A binder for this site on an OST-HTH/LOTUS domain-containing protein from Bacteroidota faces a mixed chemical problem. Aromatic and aliphatic side chains lie among charged ones, so covering the greasy patches must be reconciled with finding partners for the polar groups nearby.

Target sequence: KKSSKANYDKITSKDIQLISQTIEDLADDDGWAFLGDVGSLLQKKQPNFDSRNYGFAKLTPLISSIDTFEIDKRESGNGRFKLVYVRIQEKKTKKHSRRKRTV

Starting binder, an 85-residue minibinder: DVDDILEELFEEGEEEEDRDELERVFQRYADRLIRYMEREFRAGRLSREEIEEAVDLFENLYYQFIGGGESEAVEEMREFFRRLR

Structure prediction before any mutation:
């Protein structure tokens, strides 16, 4: 929970475009991509990408801080882990209607 | 078992908010998993396919938490699996 406006880089529209393209490259039919795959591919696309540049020790909090993206935490197949999935939200001018459902 | 160790890793990773400590957590669990899985493999209680799945999960958790960069822990796990035969 250490969100700070100290001396960290500000997330730019180019950063958001990079992340969005990476998600689209990996997304399933429902638009969801596994965040682990997104993180790995981001590294390949831009080796300088690191959540610490923006003040976050971990990737999930960074992604959660950006309104463009939606996060869903899902249990793994064996139920022992929470795997994080990410999707691009396209509705920016209308109110958000989000339902928390397990499937 | 392997799932118990990976669950402990996940829980520690979820609680840790310092990147350097998080990297050390992954390194400690890589060392622990390698010793455990090699022993169980030699004893015939763990298959090569089960080990591959565990290595994949370890790597997935690393990138889910950290999101990039080179990882000595992930490389060590990959090297272990390759030499396992």
């Amino acid at each position: 929970k250490k969100s700070s406006k100290a001396n960290y880089d500000k997330i730019t529209s180019k950063d958001i475009q990079l992340i969005s393209q990476t998600i689209e490259d990996l997304a399933d039919d429902d638009g969801w991509a596994f965040l682990g795959d997104v993180g790995s591919l981001l590294q390949k696309k831009q080796p300088n990408f690191d959540s610490r540049n923006y003040g976050f020790a971990k990737l999930t909090p960074l992604i959660s801080s950006i309104d463009t993206f939606e996060i869903d935490k899902r249990e793994s197949g064996n139920g022992r882990f929470k795997l994080v999935y990410v999707r691009i939200q396209e509705k920016k001018t209308k109110k958000h209607s989000r339902r928390k459902r397990t499937v | 078992d392997v799932d118990d160790i990976l669950e402990e890793l996940f829980e520690e990773g979820e609680e840790e908010e310092d990147r350097d400590e998080l990297e050390r957590v992954f390194q400690r669990y890589a060392d622990r998993l390698i010793r455990y899985m090699e022993r169980e493999f030699r004893a015939g209680r763990l298959s090569r396919e089960e080990i591959e799945e565990a290595v994949d999960l370890f790597e997935n958790l690393y990138y889910q938490f950290i999101g990039g960069g080179e990882s000595e822990a992930v490389e060590e796990m990959r090297e272990f699996f390759r030499r396992l035969r």

Every structure and outcome here is a computational prediction of the interface, and none comes from an experiment. Each design is made from the best design so far and compared with it, and all swaps are in the binder.

## Design 1: position 64

Swapping glutamine 64 to leucine, in helix 3, is expected to reduce affinity. Gln64 lies against the target's Phe34, Leu83 and Val84 and hydrogen-bonds to the backbone of Lys82 and Val84. Leucine touches Leu35 and Val84 but cannot form those bonds. Although the surroundings are greasy, the target's backbone apparently needs a polar partner.

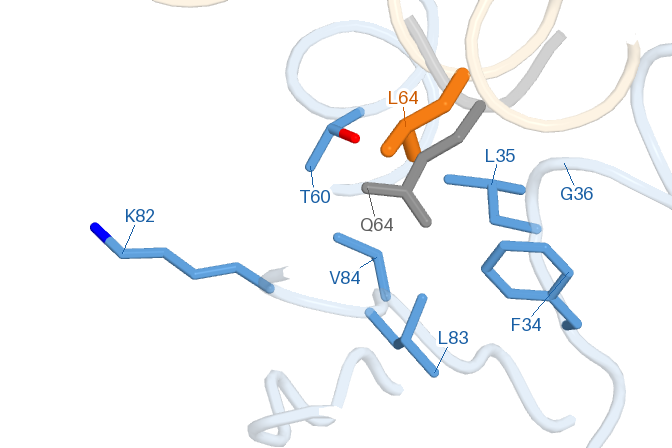
Glutamine 64 to leucine near target Phe34, Leu35, Lys82 and Val84, with the old side chain gray, the new one orange and target residues blue. Dashes in these pictures mark polar contacts in a single prediction; a bond that most other predictions lack is treated as absent in the text.

## Design 2: positions 14 and 15

With glutamate 14 to proline and glutamate 15 to methionine, in helix 1, the modelled interface deteriorates. Pro14 keeps the backbone hydrogen bond to target Lys58, while Met15 finds no lasting partner. Binder Gly13 and Leu22 lose their contacts with Lys58, so the pair may distort the end of the helix.

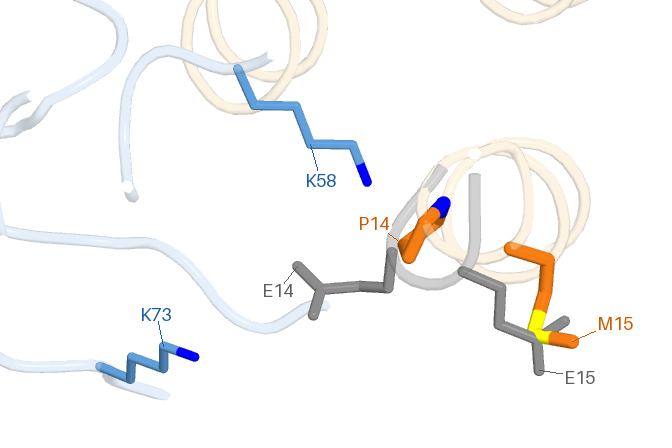
Glutamate 14 to proline and glutamate 15 to methionine, with target Lys58 and Lys73.

## Design 3: position 19

Arginine 19 to tyrosine, in helix 2, ranks worse. Arg19 forms a salt bridge with target Asp50 and hydrogen bonds to Ser51 and the Ala57 backbone, despite sitting near the like-charged Arg52. Tyrosine only rests against Arg52. Removing that repulsion seems not to repay the lost polar network.

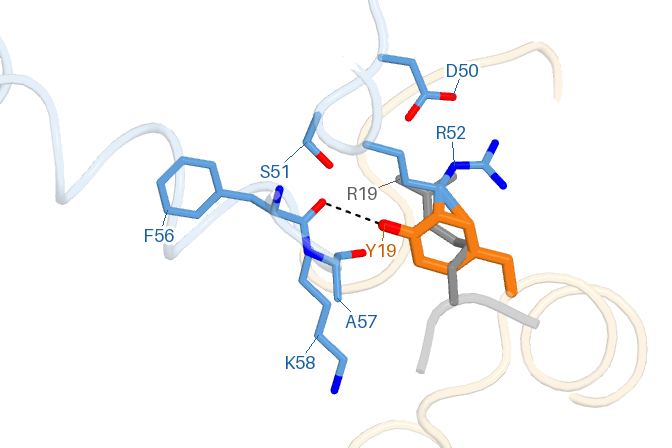
Arginine 19 to tyrosine, with target Asp50, Ser51, Arg52 and Ala57.

## Design 4: positions 10 and 66

Phenylalanine 10 to lysine, in helix 1, with isoleucine 66 to valine, in helix 3, gives a large predicted loss. Phe10 covers target Phe81 and Lys82, whereas lysine retains only Phe81. Val66 loses isoleucine's marginal contact with target Ser51 and Leu59, and the binder shifts. A positive charge near target Arg80 and Lys82 is a plausible cause, though the swaps are not separated.

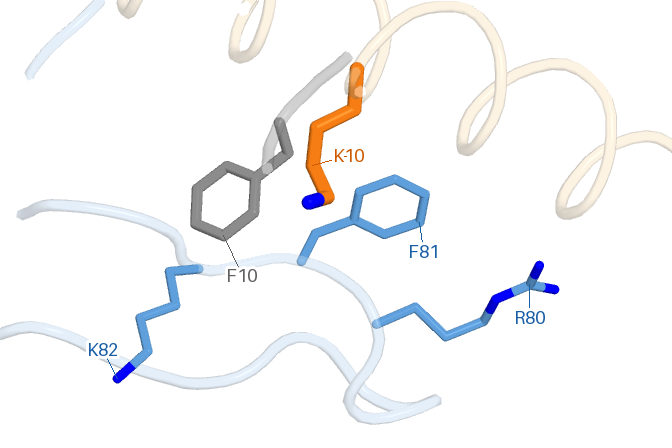
Phenylalanine 10 to lysine, with target Arg80, Phe81 and Lys82.

## Design 5: positions 20 and 68

Aspartate 20 to glutamine, in helix 2, and glycine 68 to asparagine, in a loop, leave the ranking about the same. Gln20 gives up a faint contact with target Arg52. Gly68 grazes target Gly39 and Gln43, and Asn68 similarly grazes Gln43, Phe49 and Asp50. Both positions appear peripheral.

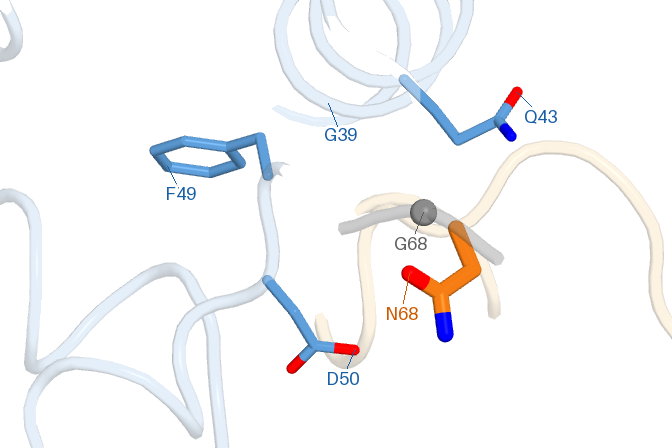
Glycine 68 to asparagine, with target Gly39, Gln43, Phe49 and Asp50.

## Design 6: position 64

Glutamine 64 to tryptophan ranks far worse. The binder can no longer be placed reliably, so its new contacts cannot be read. The bulky ring probably does not fit where glutamine reaches the backbone of target Lys82 and Val84, and it cannot reproduce the amide's bonding.

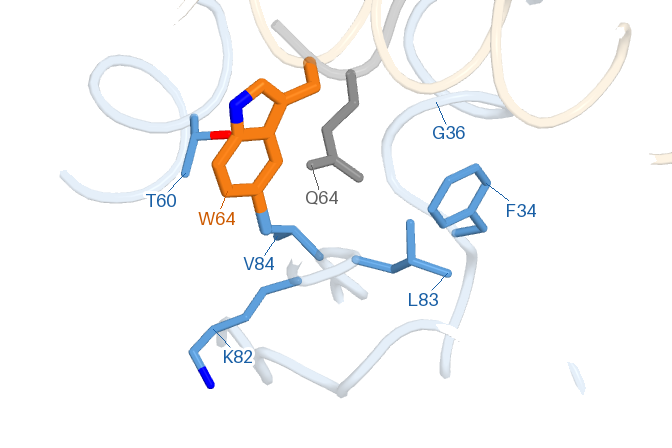
Glutamine 64 to tryptophan, with target Phe34, Lys82, Leu83 and Val84.

## Design 7: position 22

Shortening leucine 22 to valine, in helix 2, brings a predicted loss. Leucine lies against target Lys58, which valine hardly reaches, and binder Leu61 also loses target Phe81. Lysine has a long hydrocarbon stem, and covering it seems to require a side chain with enough reach.

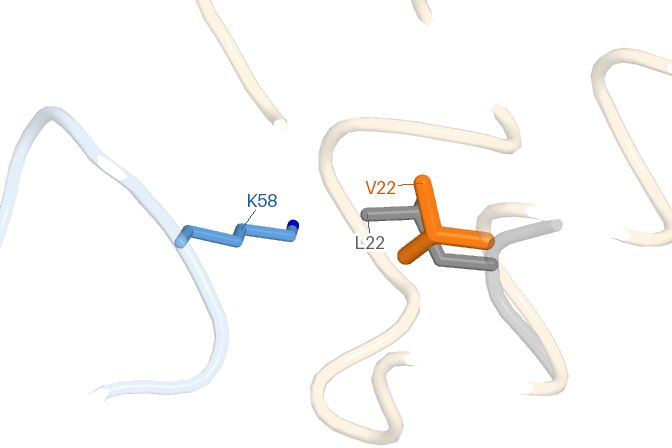
Leucine 22 to valine, with target Lys58.

## Design 8: positions 10 and 22

Together, phenylalanine 10 to histidine and leucine 22 to methionine are expected to reduce affinity. Met22 preserves the contact with target Lys58, but the smaller, more polar His10 keeps Phe81 and loses Lys82. Binder Arg19 also loses its hydrogen bonds to target Ser51 and Ala57. Either swap could contribute.

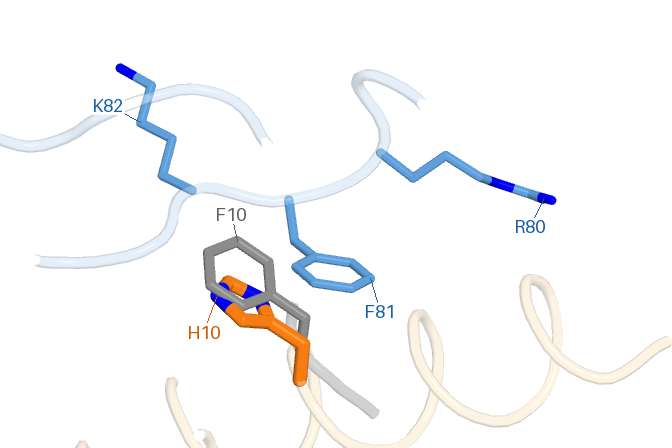
Phenylalanine 10 to histidine, with target Arg80, Phe81 and Lys82.

## Design 9: positions 7 and 68

The modelled interface deteriorates with glutamate 7 to tyrosine, in helix 1, and glycine 68 to leucine. Tyr7 touches target Arg80 and Phe81 but forfeits glutamate's salt bridge with Arg80. Leu68 now presses a nonpolar group against target Asp50. Both changes plausibly leave a target charge less well satisfied.

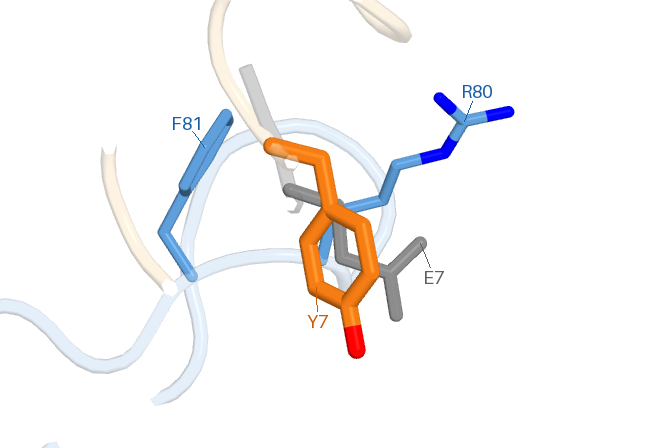
Glutamate 7 to tyrosine, with target Arg80 and Phe81.

## Design 10: positions 15 and 17

Glutamate 15 to glycine with glutamate 17 to arginine, in the following loop, ranks worse. The glutamates only brush target Lys58 and Ala57, and neither replacement makes steady contact. However, binder Glu16 loses its backbone bond to Lys58, and Arg19 its bonds to Ser51 and Ala57. Added flexibility or the altered charge may unsettle these neighbours.

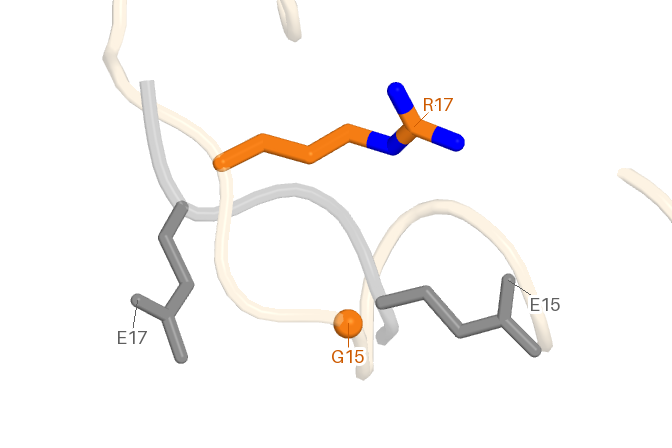
Glutamate 17 to arginine and glutamate 15 to glycine, with the old binder laid onto the new pose and no target residue near enough to draw.

## Design 11: positions 10 and 19

Combining phenylalanine 10 to tyrosine with arginine 19 to alanine yields a predicted loss. Tyr10 covers target Phe81 and Lys82 as phenylalanine does. Ala19 still touches target Arg52 and Ala57 but has no salt bridge or side-chain hydrogen bonds, making it the likelier cause.

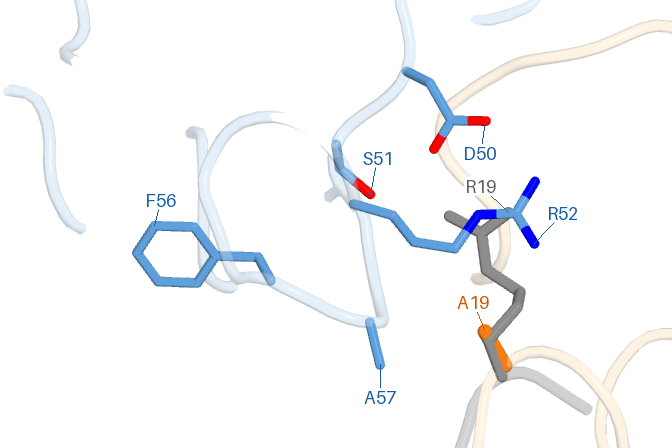
Arginine 19 to alanine, with target Asp50, Ser51, Arg52 and Ala57.

## Design 12: position 6

Leucine 6 to phenylalanine, in helix 1, leaves predicted affinity essentially unchanged. Both side chains rest on target Phe81, so either nonpolar group seems adequate. Binder Tyr63 gains contact with target Gly39, and Gly67 a backbone bond with Ser51, without evident benefit. The starting binder remains the best design so far.

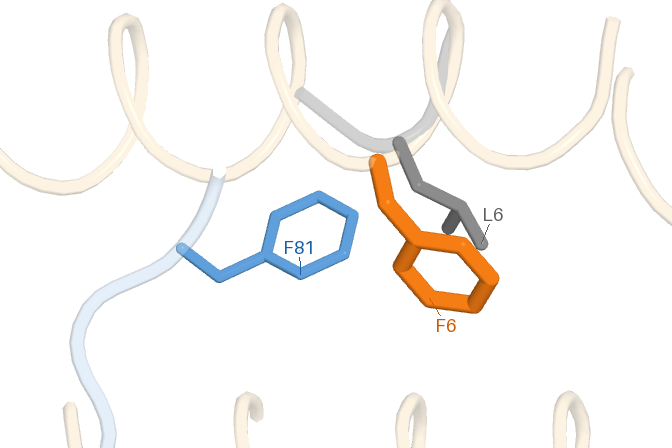
Leucine 6 to phenylalanine, with target Phe81.

## Design 13: position 19

On its own, arginine 19 to alanine ranks worse. Alanine touches only target Arg52, and the links to Asp50, Ser51 and Ala57 disappear. This swap is therefore enough to produce a loss like that of design 11.

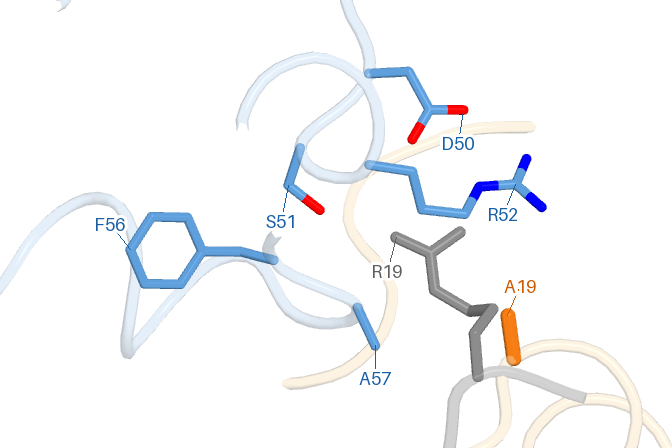
Arginine 19 to alanine as a single swap, with target Asp50, Ser51, Arg52 and Ala57.

## Design 14: position 10

On its own, phenylalanine 10 to tyrosine is expected to enhance affinity. The ring still covers target Phe81 and Lys82, no new hydrogen bond appears, and binder Leu61 loses Phe81, so the contacts do not explain the gain. In design 11, the alanine apparently masked this benefit. Tyr10 is carried forward in the new best design so far.

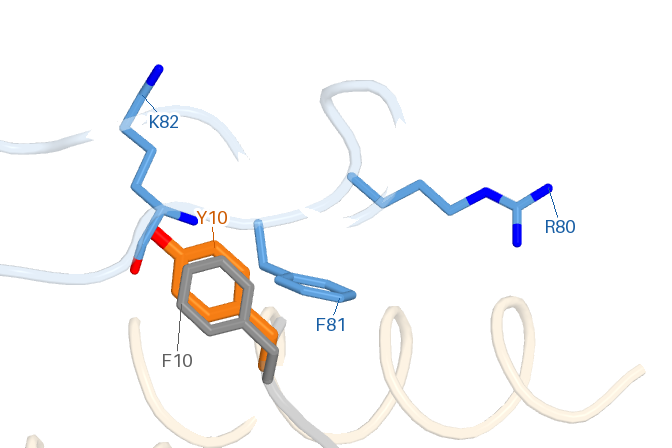
Phenylalanine 10 to tyrosine, with target Arg80, Phe81 and Lys82.

## Design 15: positions 3 and 57

With aspartate 3 to tryptophan, in helix 1, and leucine 57 to serine, in helix 3, the modelled interface improves. Asp3 touches only target Arg80, whereas Trp3 spans Gly77, Arg80 and Phe81 and bonds to Arg80 through its own backbone. Ser57 keeps target Phe81 but gives up leucine's contact with Leu83, and binder Leu61 regains Phe81.

The broad indole ring suits arginine and aromatic neighbours and may supply the gain, but neither swap is tested alone. Both are carried forward with Tyr10.

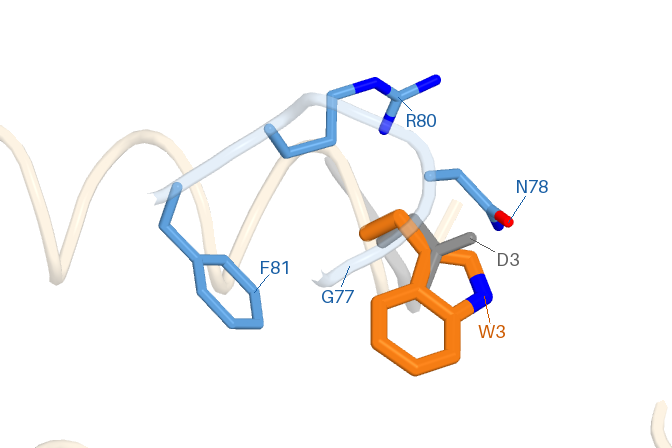
Aspartate 3 to tryptophan, with target Gly77, Asn78, Arg80 and Phe81.

## Design 16: position 4

Aspartate 4 to leucine, in helix 1, makes no clear difference to the ranking. Leucine trades the salt bridge with target Arg80 for nonpolar contact. Binder Asp1 and Trp3 lose their polar links to Arg80, but Glu7 regains its salt bridge, suggesting that nearby acids can substitute for one another. The swap is not kept.

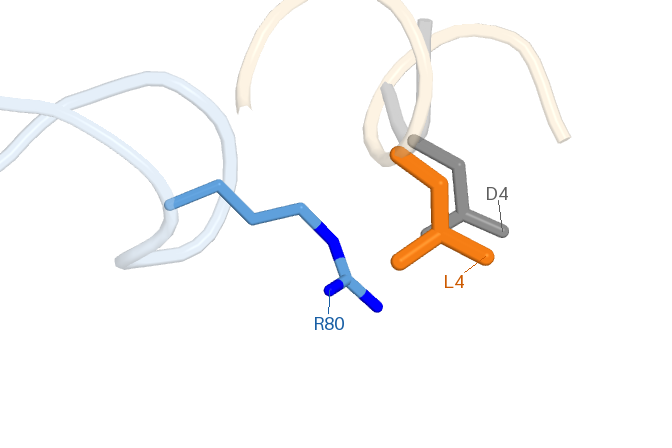
Aspartate 4 to leucine, with target Arg80.

## Design 17: positions 15 and 19

A large predicted loss follows glutamate 15 to aspartate with arginine 19 to lysine. Asp15 grazes target Lys58 much as glutamate does. Lys19 keeps the salt bridge with target Asp50 and stays near Arg52, but loses the hydrogen bonds to Ser51 and Ala57. Although the swaps are paired, this suggests that charge alone cannot replace arginine's branched array of hydrogen-bond donors.

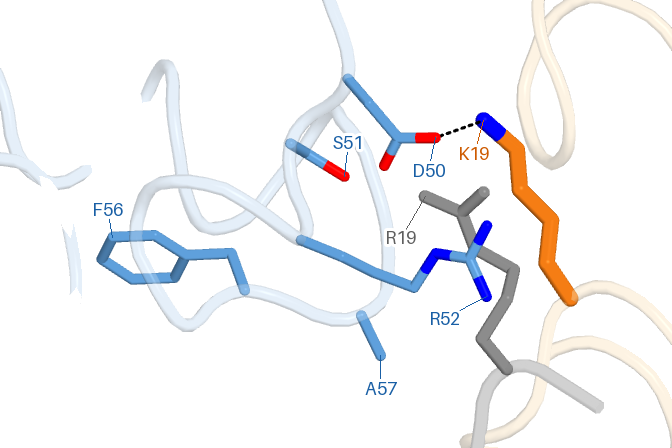
Arginine 19 to lysine, with target Asp50, Ser51, Arg52 and Ala57.

## Design 18: positions 19 and 60

Arginine 19 to serine plus asparagine 60 to arginine, in helix 3, ranks far worse. Ser19 scarcely reaches target Arg52 and loses the polar network. Arg60 keeps asparagine's contact with target Phe34, adding Leu83 and a hydrogen bond to Tyr85, while binder Phe65 loses its backbone bond with target Leu59. Any benefit from Arg60 is outweighed.

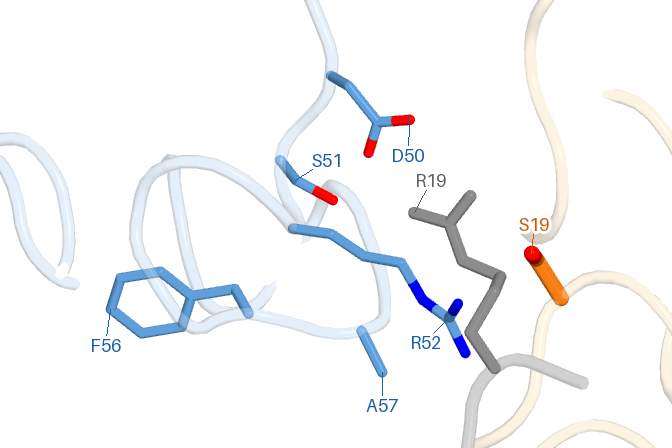
Arginine 19 to serine, with target Asp50, Ser51, Arg52 and Ala57.

## Design 19: position 19

Arginine 19 to alanine, now alongside Trp3, Tyr10 and Ser57, is expected to reduce affinity sharply. Alanine touches target Arg52 and Ala57 but again loses the polar network, and binder Trp3 loses its contact with target Gly77 and its bond to Arg80. The earlier gains do not appear to make Arg19 dispensable.

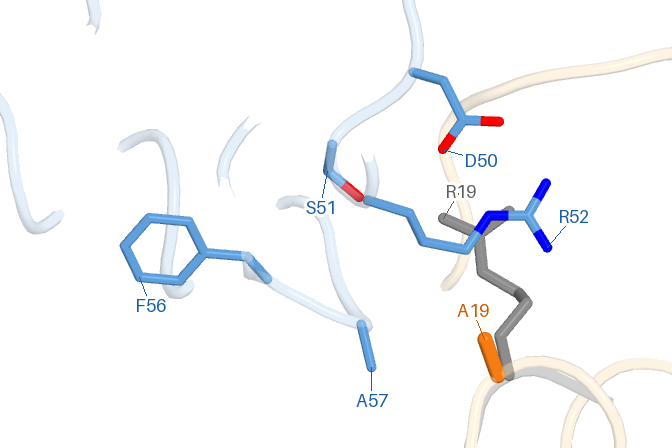
Arginine 19 to alanine in the binder from design 15, with target Asp50, Ser51, Arg52 and Ala57.

## What the predictions favor

Design 15 is the best overall. It carries Trp3, Tyr10 and Ser57, ranks far better than the starting binder and has a confidently predicted interface.

Final sequence: DVWDILEELYEEGEEEEDRDELERVFQRYADRLIRYMEREFRAGRLSREEIEEAVDSFENLYYQFIGGGESEAVEEMREFFRRLR

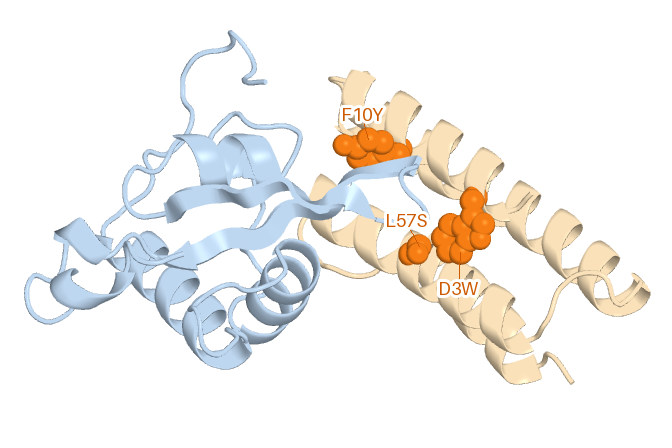
The final complex, with the target pale blue, the binder pale orange and side chains that differ from the start as orange spheres.

The predictions favor precisely placed polar groups at binder positions 19 and 64. Arginine at 19 links target Asp50, Ser51 and the Ala57 backbone, and every design replacing it ranks worse. Glutamine at 64 bonds to the backbone of target Lys82 and Val84, where both leucine and tryptophan fare worse.

Around target Arg80, Phe81 and Lys82, the models favor broad aromatic cover: tyrosine at binder position 10, and tryptophan at 3 as tested with serine at 57. Position 6 accepts leucine or phenylalanine, and an acid within reach of Arg80 appears useful. Target Lys58 is best served by a side chain with leucine's reach at binder position 22 and by backbone hydrogen bonds from positions 13, 14 and 16.

The predictions argue against trading these polar contacts for nonpolar bulk or shortening position 22. Less certainly, because the swaps come in pairs, they also disfavor lysine or histidine at position 10 and proline or glycine at the end of helix 1.